The starting design is a 64-residue minibinder with two helices, both of which lie against the target, a YtfJ family protein. All structures and binding effects described here come from computation, and none has been measured.

Target sequence: MKTKTLLPLFLALTPGLALAHNLSLGESVPAAKVDAYGEIVLQGEGVAYQPWATQQMLGKVRVIQAIAGRSSSKEMNAPLMVALTDAKFPADAYQTTTIINQDDAVWGTGSFVKSSAQDSKQEFPWSSMVLDENGVVASSWALKEESSAIIVQDKQGKVLFIKEGALTPDEITQVLGLIKQNI

Starting design: QPPFSPSTRRHFERARRELDDFLANDDGNDGGDDRTREAAIEILLWLFQFYLDVIEQRRREEER

Folding the sequences together gives this model.
């Protein structure tokens, strides 16, 4: 039992191990712009891309899912995405933004990640989808390779929640509560 | 069996074409064979996850 005191002190002295990213509660996310490829928008029977920047997320409570373009990263927080769909928050006060780091895709699959994102936008048009060819957002936010990061921000863009990794059921409940309190 | 939709059929056909294009570009090197297998599995996992997303959304819409 003599290591109990040292273990808590050791963990307090290694803040980088607990938070790999550079995001902070109560602050805005670091600014980023994506224009390769950008935000997917519907156009006719297909899609187009428009330049996207983090400032465009202001004015609504936002859950940001920042994932590597990998099936494992997408799967990691699928239960949260299901819970958000079930909650049916009003679209004038809430939106989900999914940012896909295509540069962190499995070798040779990048073009399929792009076409999957386009097909997803057509199936789920209420969602904001950003395809980040070069991983500008992940670099700006210091996200881990193969990451699935969940960020919740208020209408002024202040971070209310941040985690890299799969949310527990309690954390999903927490996120839903934060959204309800701030819409 | 989950309901089948025109949009799901279209997405399956698109995914199949993307996989066919990827496999047609494989150069056949031994290291490339391992990478090609990994890439093919990844495409299949993306396709499966997409299909499950569509089915789940349809079930939720039907529950209203």
């Amino acid at each position: 039992m003599k290591t109990k005191t040292l273990l808590p002190l050791f963990l307090a002295l290694t803040p980088g191990l607990a938070l790999a990213h550079n995001l902070s509660l109560g602050e805005s996310v670091p600014a980023a712009k994506v224009d390769a490829y950008g935000e997917i928008v519907l156009q006719g029977e297909g899609v187009a891309y428009q330049p996207w920047a983090t400032q465009q997320m202001l004015g609504k409570v936002r859950v940001i899912q920042a994932i590597a373009g990998r099936s494992s990263s997408k799967e990691m927080n699928a239960p949260l995405m299901v819970a958000l769909t079930d909650a049916k928050f009003p679209a004038d006060a809430y939106q989900t933004t999914t940012i896909i780091n295509q540069d962190d895709a499995v070798w040779g699959t990048g073009s399929f990640v792009k076409s999957s994102a386009q097909d997803s936008k057509q199936e789920f048009p209420w969602s904001s989808m950003v395809l980040d060819e070069n991983g500008v957002v992940a670099s700006s936010w210091a996200l881990k390779e193969e990451s699935s990061a969940i960020i919740v921000q208020d209408k002024q863009g202040k971070v209310l929640f941040i985690k890299e990794g799969a949310l527990t059921p309690d954390e999903i409940t927490q996120v839903l509560g934060l959204i309800k309190q701030n819409i | 069996q989950p309901p089948f939709s025109p949009s799901t059929r279209r997405h399956f056909e698109r995914a199949r074409r993307e996989l066919d294009d990827f496999l047609a570009n494989d150069d056949g090197n031994d290291g490339g064979d391992d990478r090609t297998r990994e890439a093919a599995i990844e495409i299949l996992l993306w396709l499966f996850q997409f299909y499950l997303d569509v089915i789940e959304q349809r079930r939720r819409e039907e529950e209203r």

On the binder's first helix, Ser7 hydrogen bonds to target Glu123, His11 and Arg14 engage target Asp119, and Ala15 and Glu18 rest on target Phe112. The second helix runs from Arg35, beside target Trp107, to Arg60, which forms a salt bridge with target Asp86. Between them, the binder's Glu42 and Gln49 hydrogen bond to target Ser71, and its Trp46 settles among target Gly69, Arg70, Ser71, Lys74, Phe112 and Val113. Each candidate is built from the reference, the best design so far, and compared with it. Mutations always refer to binder residues.

For the first candidate, Thr36His with Gln49Leu, the predicted affinity improves. Both sites are on the second helix. Thr36 only grazes target Trp107, whereas histidine lays its ring against it. Leu49 gives up the glutamine's hydrogen bond to the backbone of target Ser71, but keeps touching that residue and extends to Lys74 and Glu75, whose side chains have nonpolar stems that could suit a leucine. Either mutation may supply the gain, and both pass into the reference.

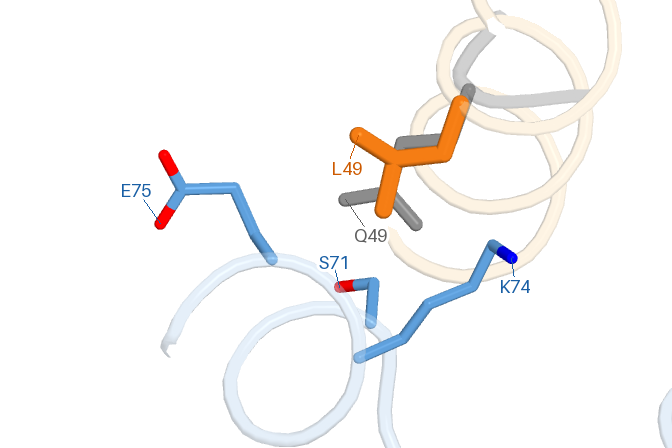
Gln49Leu beside target Ser71, Lys74 and Glu75, with the old side chain gray, the new one orange and target residues blue. The close-ups each come from a single predicted structure, whose polar contacts are dashed; the text follows the consensus of the predictions, so the two can differ.

The candidate carrying Arg14Ala and Leu49Met is predicted to bind far less tightly than the reference. Arg14 lies against target Ser115 and pairs with Asp119, which alanine cannot do, while methionine replaces the branched leucine with a longer, more flexible chain. No reliable pose emerges, so the new contacts are unknown. The missing salt bridge is a plausible cause, but the two effects cannot be separated, and neither mutation is kept.

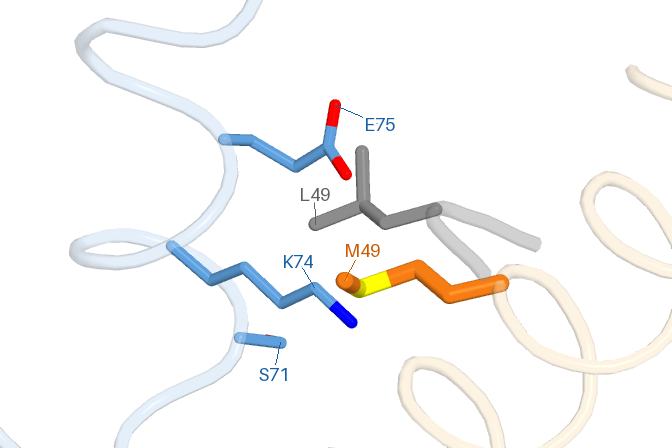
Leu49Met with target Ser71, Lys74 and Glu75.

Following Ile43Val, the binder is expected to hold the target more strongly. Both side chains contact target Phe112 from the second helix, and valine keeps the branched, nonpolar character with one carbon fewer. Elsewhere, binder Glu38 loses its packing against target Val106. The smaller residue may let the helix seat more comfortably, though the contacts do not show why. Val43 joins the reference.

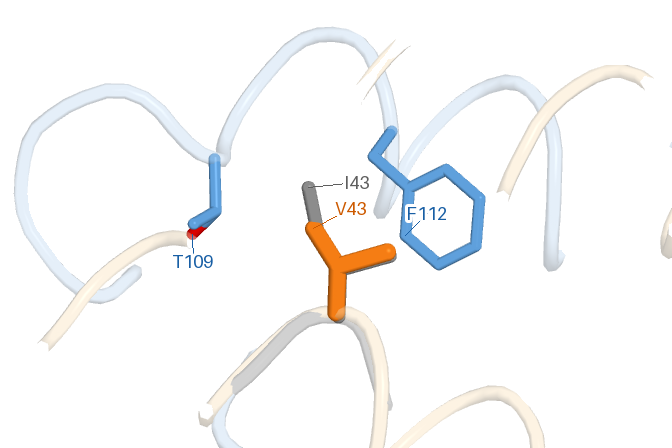
Ile43Val with target Thr109 and Phe112.

With Phe50Thr in place, modelled binding is much weaker than for the reference. The phenylalanine, midway along the second helix, spreads over target Asp119, Ser120 and Glu123, while threonine makes no lasting contact. Smaller shifts follow, with binder Trp46 gaining target Ser116 and binder Arg60 losing target Thr85, among others. Although this patch is polar, it appears to benefit from a broad ring covering it, and Phe50 stays.

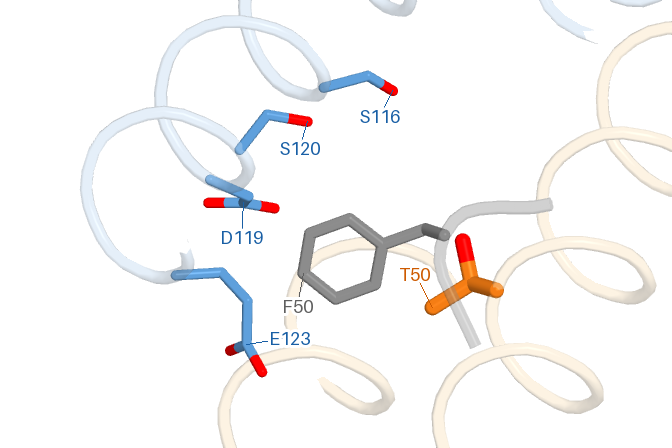
Phe50Thr with target Ser116, Asp119, Ser120 and Glu123.

Phe48Asp is predicted to be affinity-neutral. Neither the ring nor the carboxylate makes a steady contact with the target, which probably explains why so drastic a change in chemistry matters so little on the same helix as Phe50. The reference is unchanged.

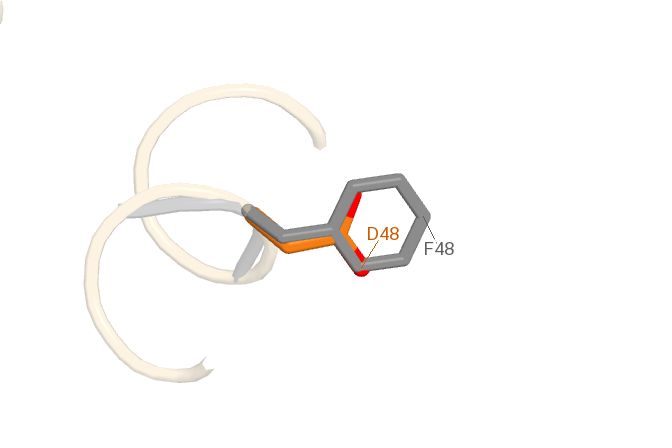
Phe48Asp, with no target residue near enough to draw.

For the variant combining Arg10Tyr and Glu38Trp, the computed affinity declines sharply. Arg10, on the first helix, only brushes target Asp119 and Gln122, and Glu38, on the second, only brushes target Val106. The variant has no dependable pose. Bulky rings may not fit at these margins, or the charges they replace may matter, but the loss cannot be assigned to either site. Both mutations are dropped.

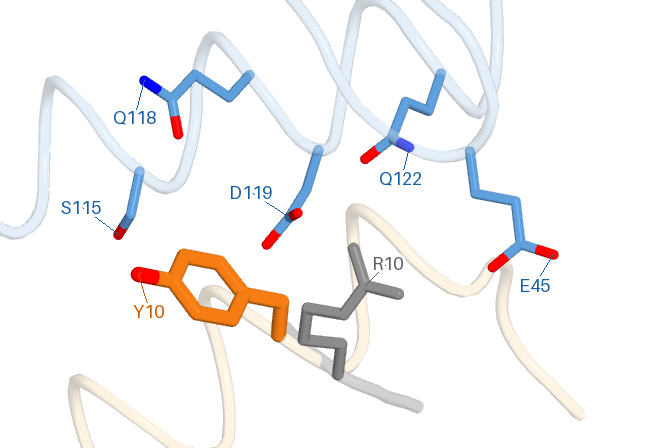
Arg10Tyr, overlaid on the earlier design's pose, with target Glu45, Ser115, Gln118, Asp119 and Gln122.

The Arg35Lys variant is predicted to bind about as tightly as the reference. Lysine lies against target Trp107 as arginine does, suggesting that either long, positively charged chain suits the indole ring. Arg35 is retained.

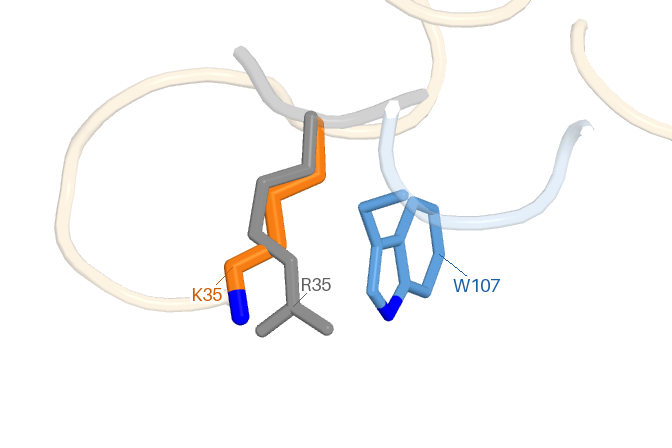
Arg35Lys with target Trp107.

Following Glu42Asp, the binder is expected to bind far more weakly. Glu42 hydrogen bonds to target Ser71, including its backbone, and presses against Ser71, Val106 and Thr109. Aspartate, one carbon shorter, keeps the hydrogen bonds but packs only against Val106. Elsewhere, binder Glu38 regains target Val106, and binder Arg60 comes near the like charge of target Lys88. In this setting, the shorter chain may be unable to satisfy Ser71 without disturbing the surrounding fit. The mutation is not adopted.

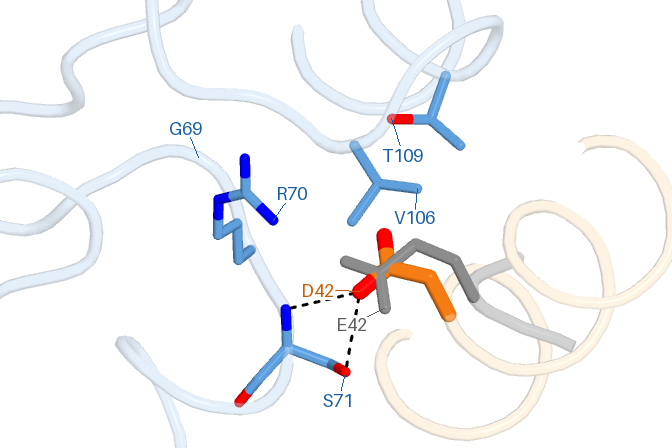
Glu42Asp with target Gly69, Arg70, Ser71, Val106 and Thr109.

With Arg35Lys and Glu42Asp together, modelled binding is weaker than for the reference. Lys35 maintains the contact with target Trp107, while Asp42 again keeps the hydrogen bonds and loses the packing against target Ser71 and Thr109. The single mutations point to aspartate as the likely cause. The drop is milder than with Glu42Asp alone, but the reference stands.

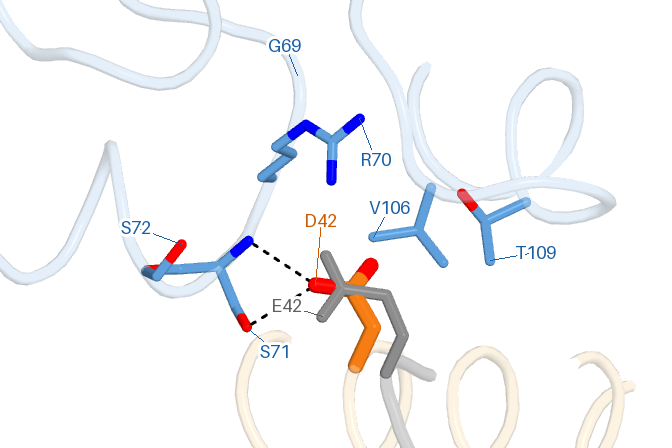
Glu42Asp in the double mutant, with target Gly69, Arg70, Ser71, Ser72, Val106 and Thr109.

Ala39Pro is predicted to be strongly affinity-reducing. Ala39 sits within the second helix, against target Trp107, and the proline variant yields no trustworthy pose. Proline lacks the backbone NH that a helix uses for hydrogen bonding, so it probably distorts the stretch that presents binder residues 35 to 43 to the target. Alanine stays.

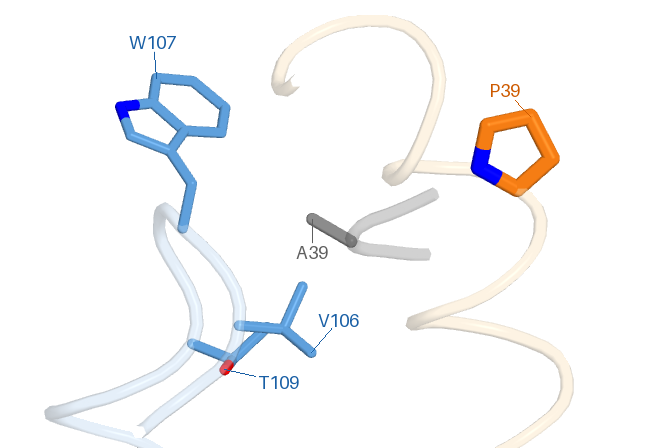
Ala39Pro, overlaid on the earlier design's pose, with target Val106, Trp107 and Thr109.

For the Glu61Ser variant, the predicted affinity holds steady. The position is near the binder's C-terminus, and neither side chain engages the target consistently, so this charge seems dispensable. The reference keeps Glu61.

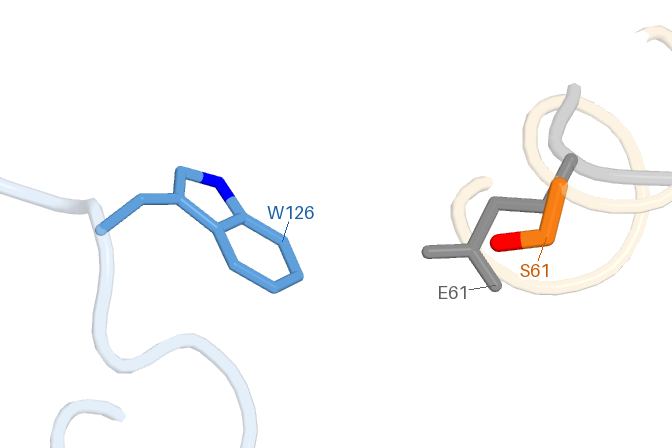
Glu61Ser with target Trp126.

The Arg60His variant is computed to bind roughly as tightly as the reference. Arginine touches target Thr85 and forms a salt bridge with Asp86. Histidine loses the bridge, keeps Thr85 and adds target Lys88. Either the new contact compensates or this ion pair at the end of the interface contributes little. Arg60 remains.

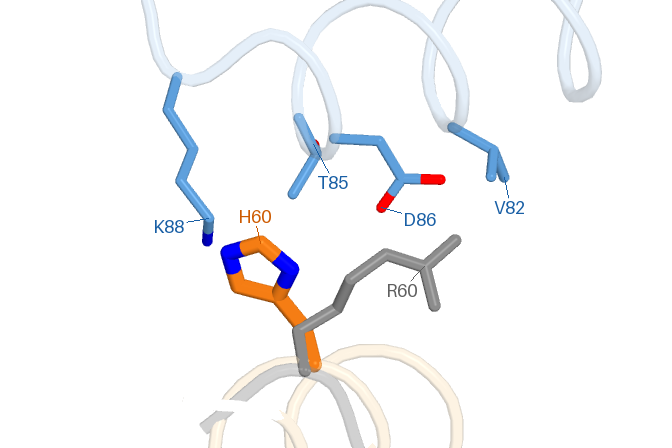
Arg60His with target Val82, Thr85, Asp86 and Lys88.

Following Leu19Ile, the binder is predicted to bind more strongly. Neither isomer makes steady contact with the target from this first-helix position, so the contacts offer no explanation. A change in how the binder's helices fit together is one possibility. Ile19 enters the reference.

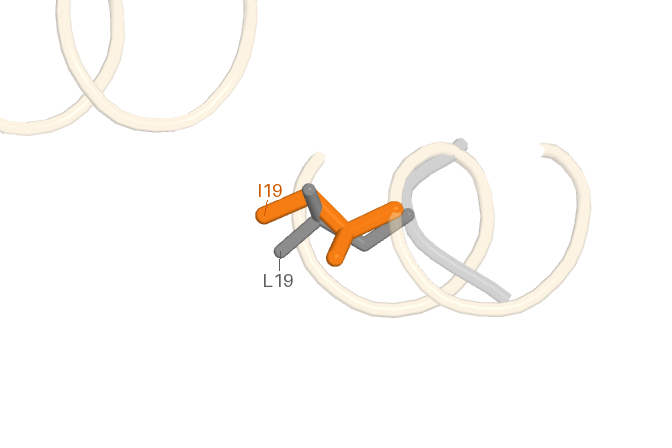
Leu19Ile, with no target residue within drawing range.

With Glu42Asp and Leu45Gly in place, modelled binding is stronger than for the reference. Asp42 again packs only against target Val106 and keeps its hydrogen bonds to target Ser71, but now adds a backbone hydrogen bond to that serine. Position 45, a helical turn away, barely reaches Ser71 as either leucine or glycine. Removing the leucine may let the helix approach closely enough for the shorter acid, which would fit aspartate's poorer showing beside Leu45. However, Leu45Gly is never tested alone, and Ile19 is also new since those candidates, so the credit is uncertain. Both mutations are carried forward.

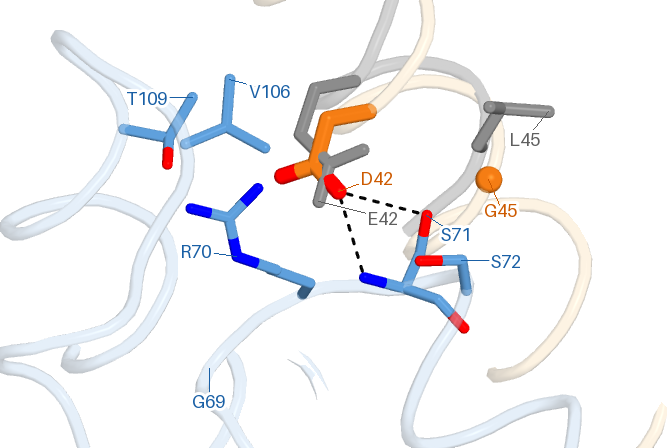
Glu42Asp and Leu45Gly with target Gly69, Arg70, Ser71, Ser72, Val106 and Thr109.

Leu44Ala is predicted to be affinity-neutral. This second-helix position has no persistent target contact before or after, and alanine suits a helix well, so trimming the side chain apparently costs little. Leu44 stays.

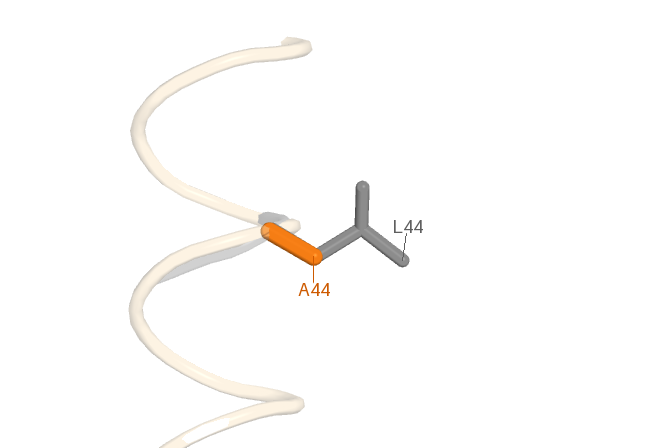
Leu44Ala, with no target residue close enough to show.

The best design overall carries Leu19Ile, Thr36His, Glu42Asp, Ile43Val, Leu45Gly and Gln49Leu. It is predicted to bind far better than the starting design, and its interface is modelled with confidence.

Final design: QPPFSPSTRRHFERARREIDDFLANDDGNDGGDDRHREAAIDVLGWLFLFYLDVIEQRRREEER

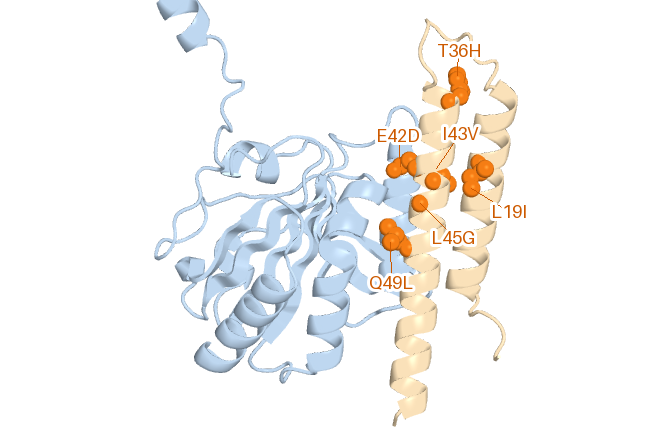
The final complex, with the target pale blue, the binder pale orange and the side chains that differ from the start as orange spheres.

The predictions favor a binder that covers the target's central surface with large rings: Trp46 between target Ser71, Lys74 and Phe112, and Phe50 over target Asp119, Ser120 and Glu123. Of these, only Phe50 is probed by mutation. Around them, the favored design places a compact valine at 43 against target Phe112, leucine at 49 along target Lys74 and Glu75, and histidine at 36 with arginine or lysine at 35 against target Trp107. Target Ser71 is met by an acid at binder position 42, with aspartate favored only in the design that also has Gly45 and Ile19. Polar contacts complete the interface, with binder Ser5, Ser7 and Thr8 on target Glu123, binder His11 and Arg14 on target Asp119, and binder Asp53 on target Lys74.

The predictions argue against a small residue at 50, proline at 39 and shortening the acid at 42 on its own. They also disfavor Arg14Ala with Leu49Met, and Arg10Tyr with Glu38Trp, though only as pairs. Binder positions 44, 48, 60 and 61 tolerate the substitutions tried, while position 19 suggests that a residue away from the target can still influence predicted binding.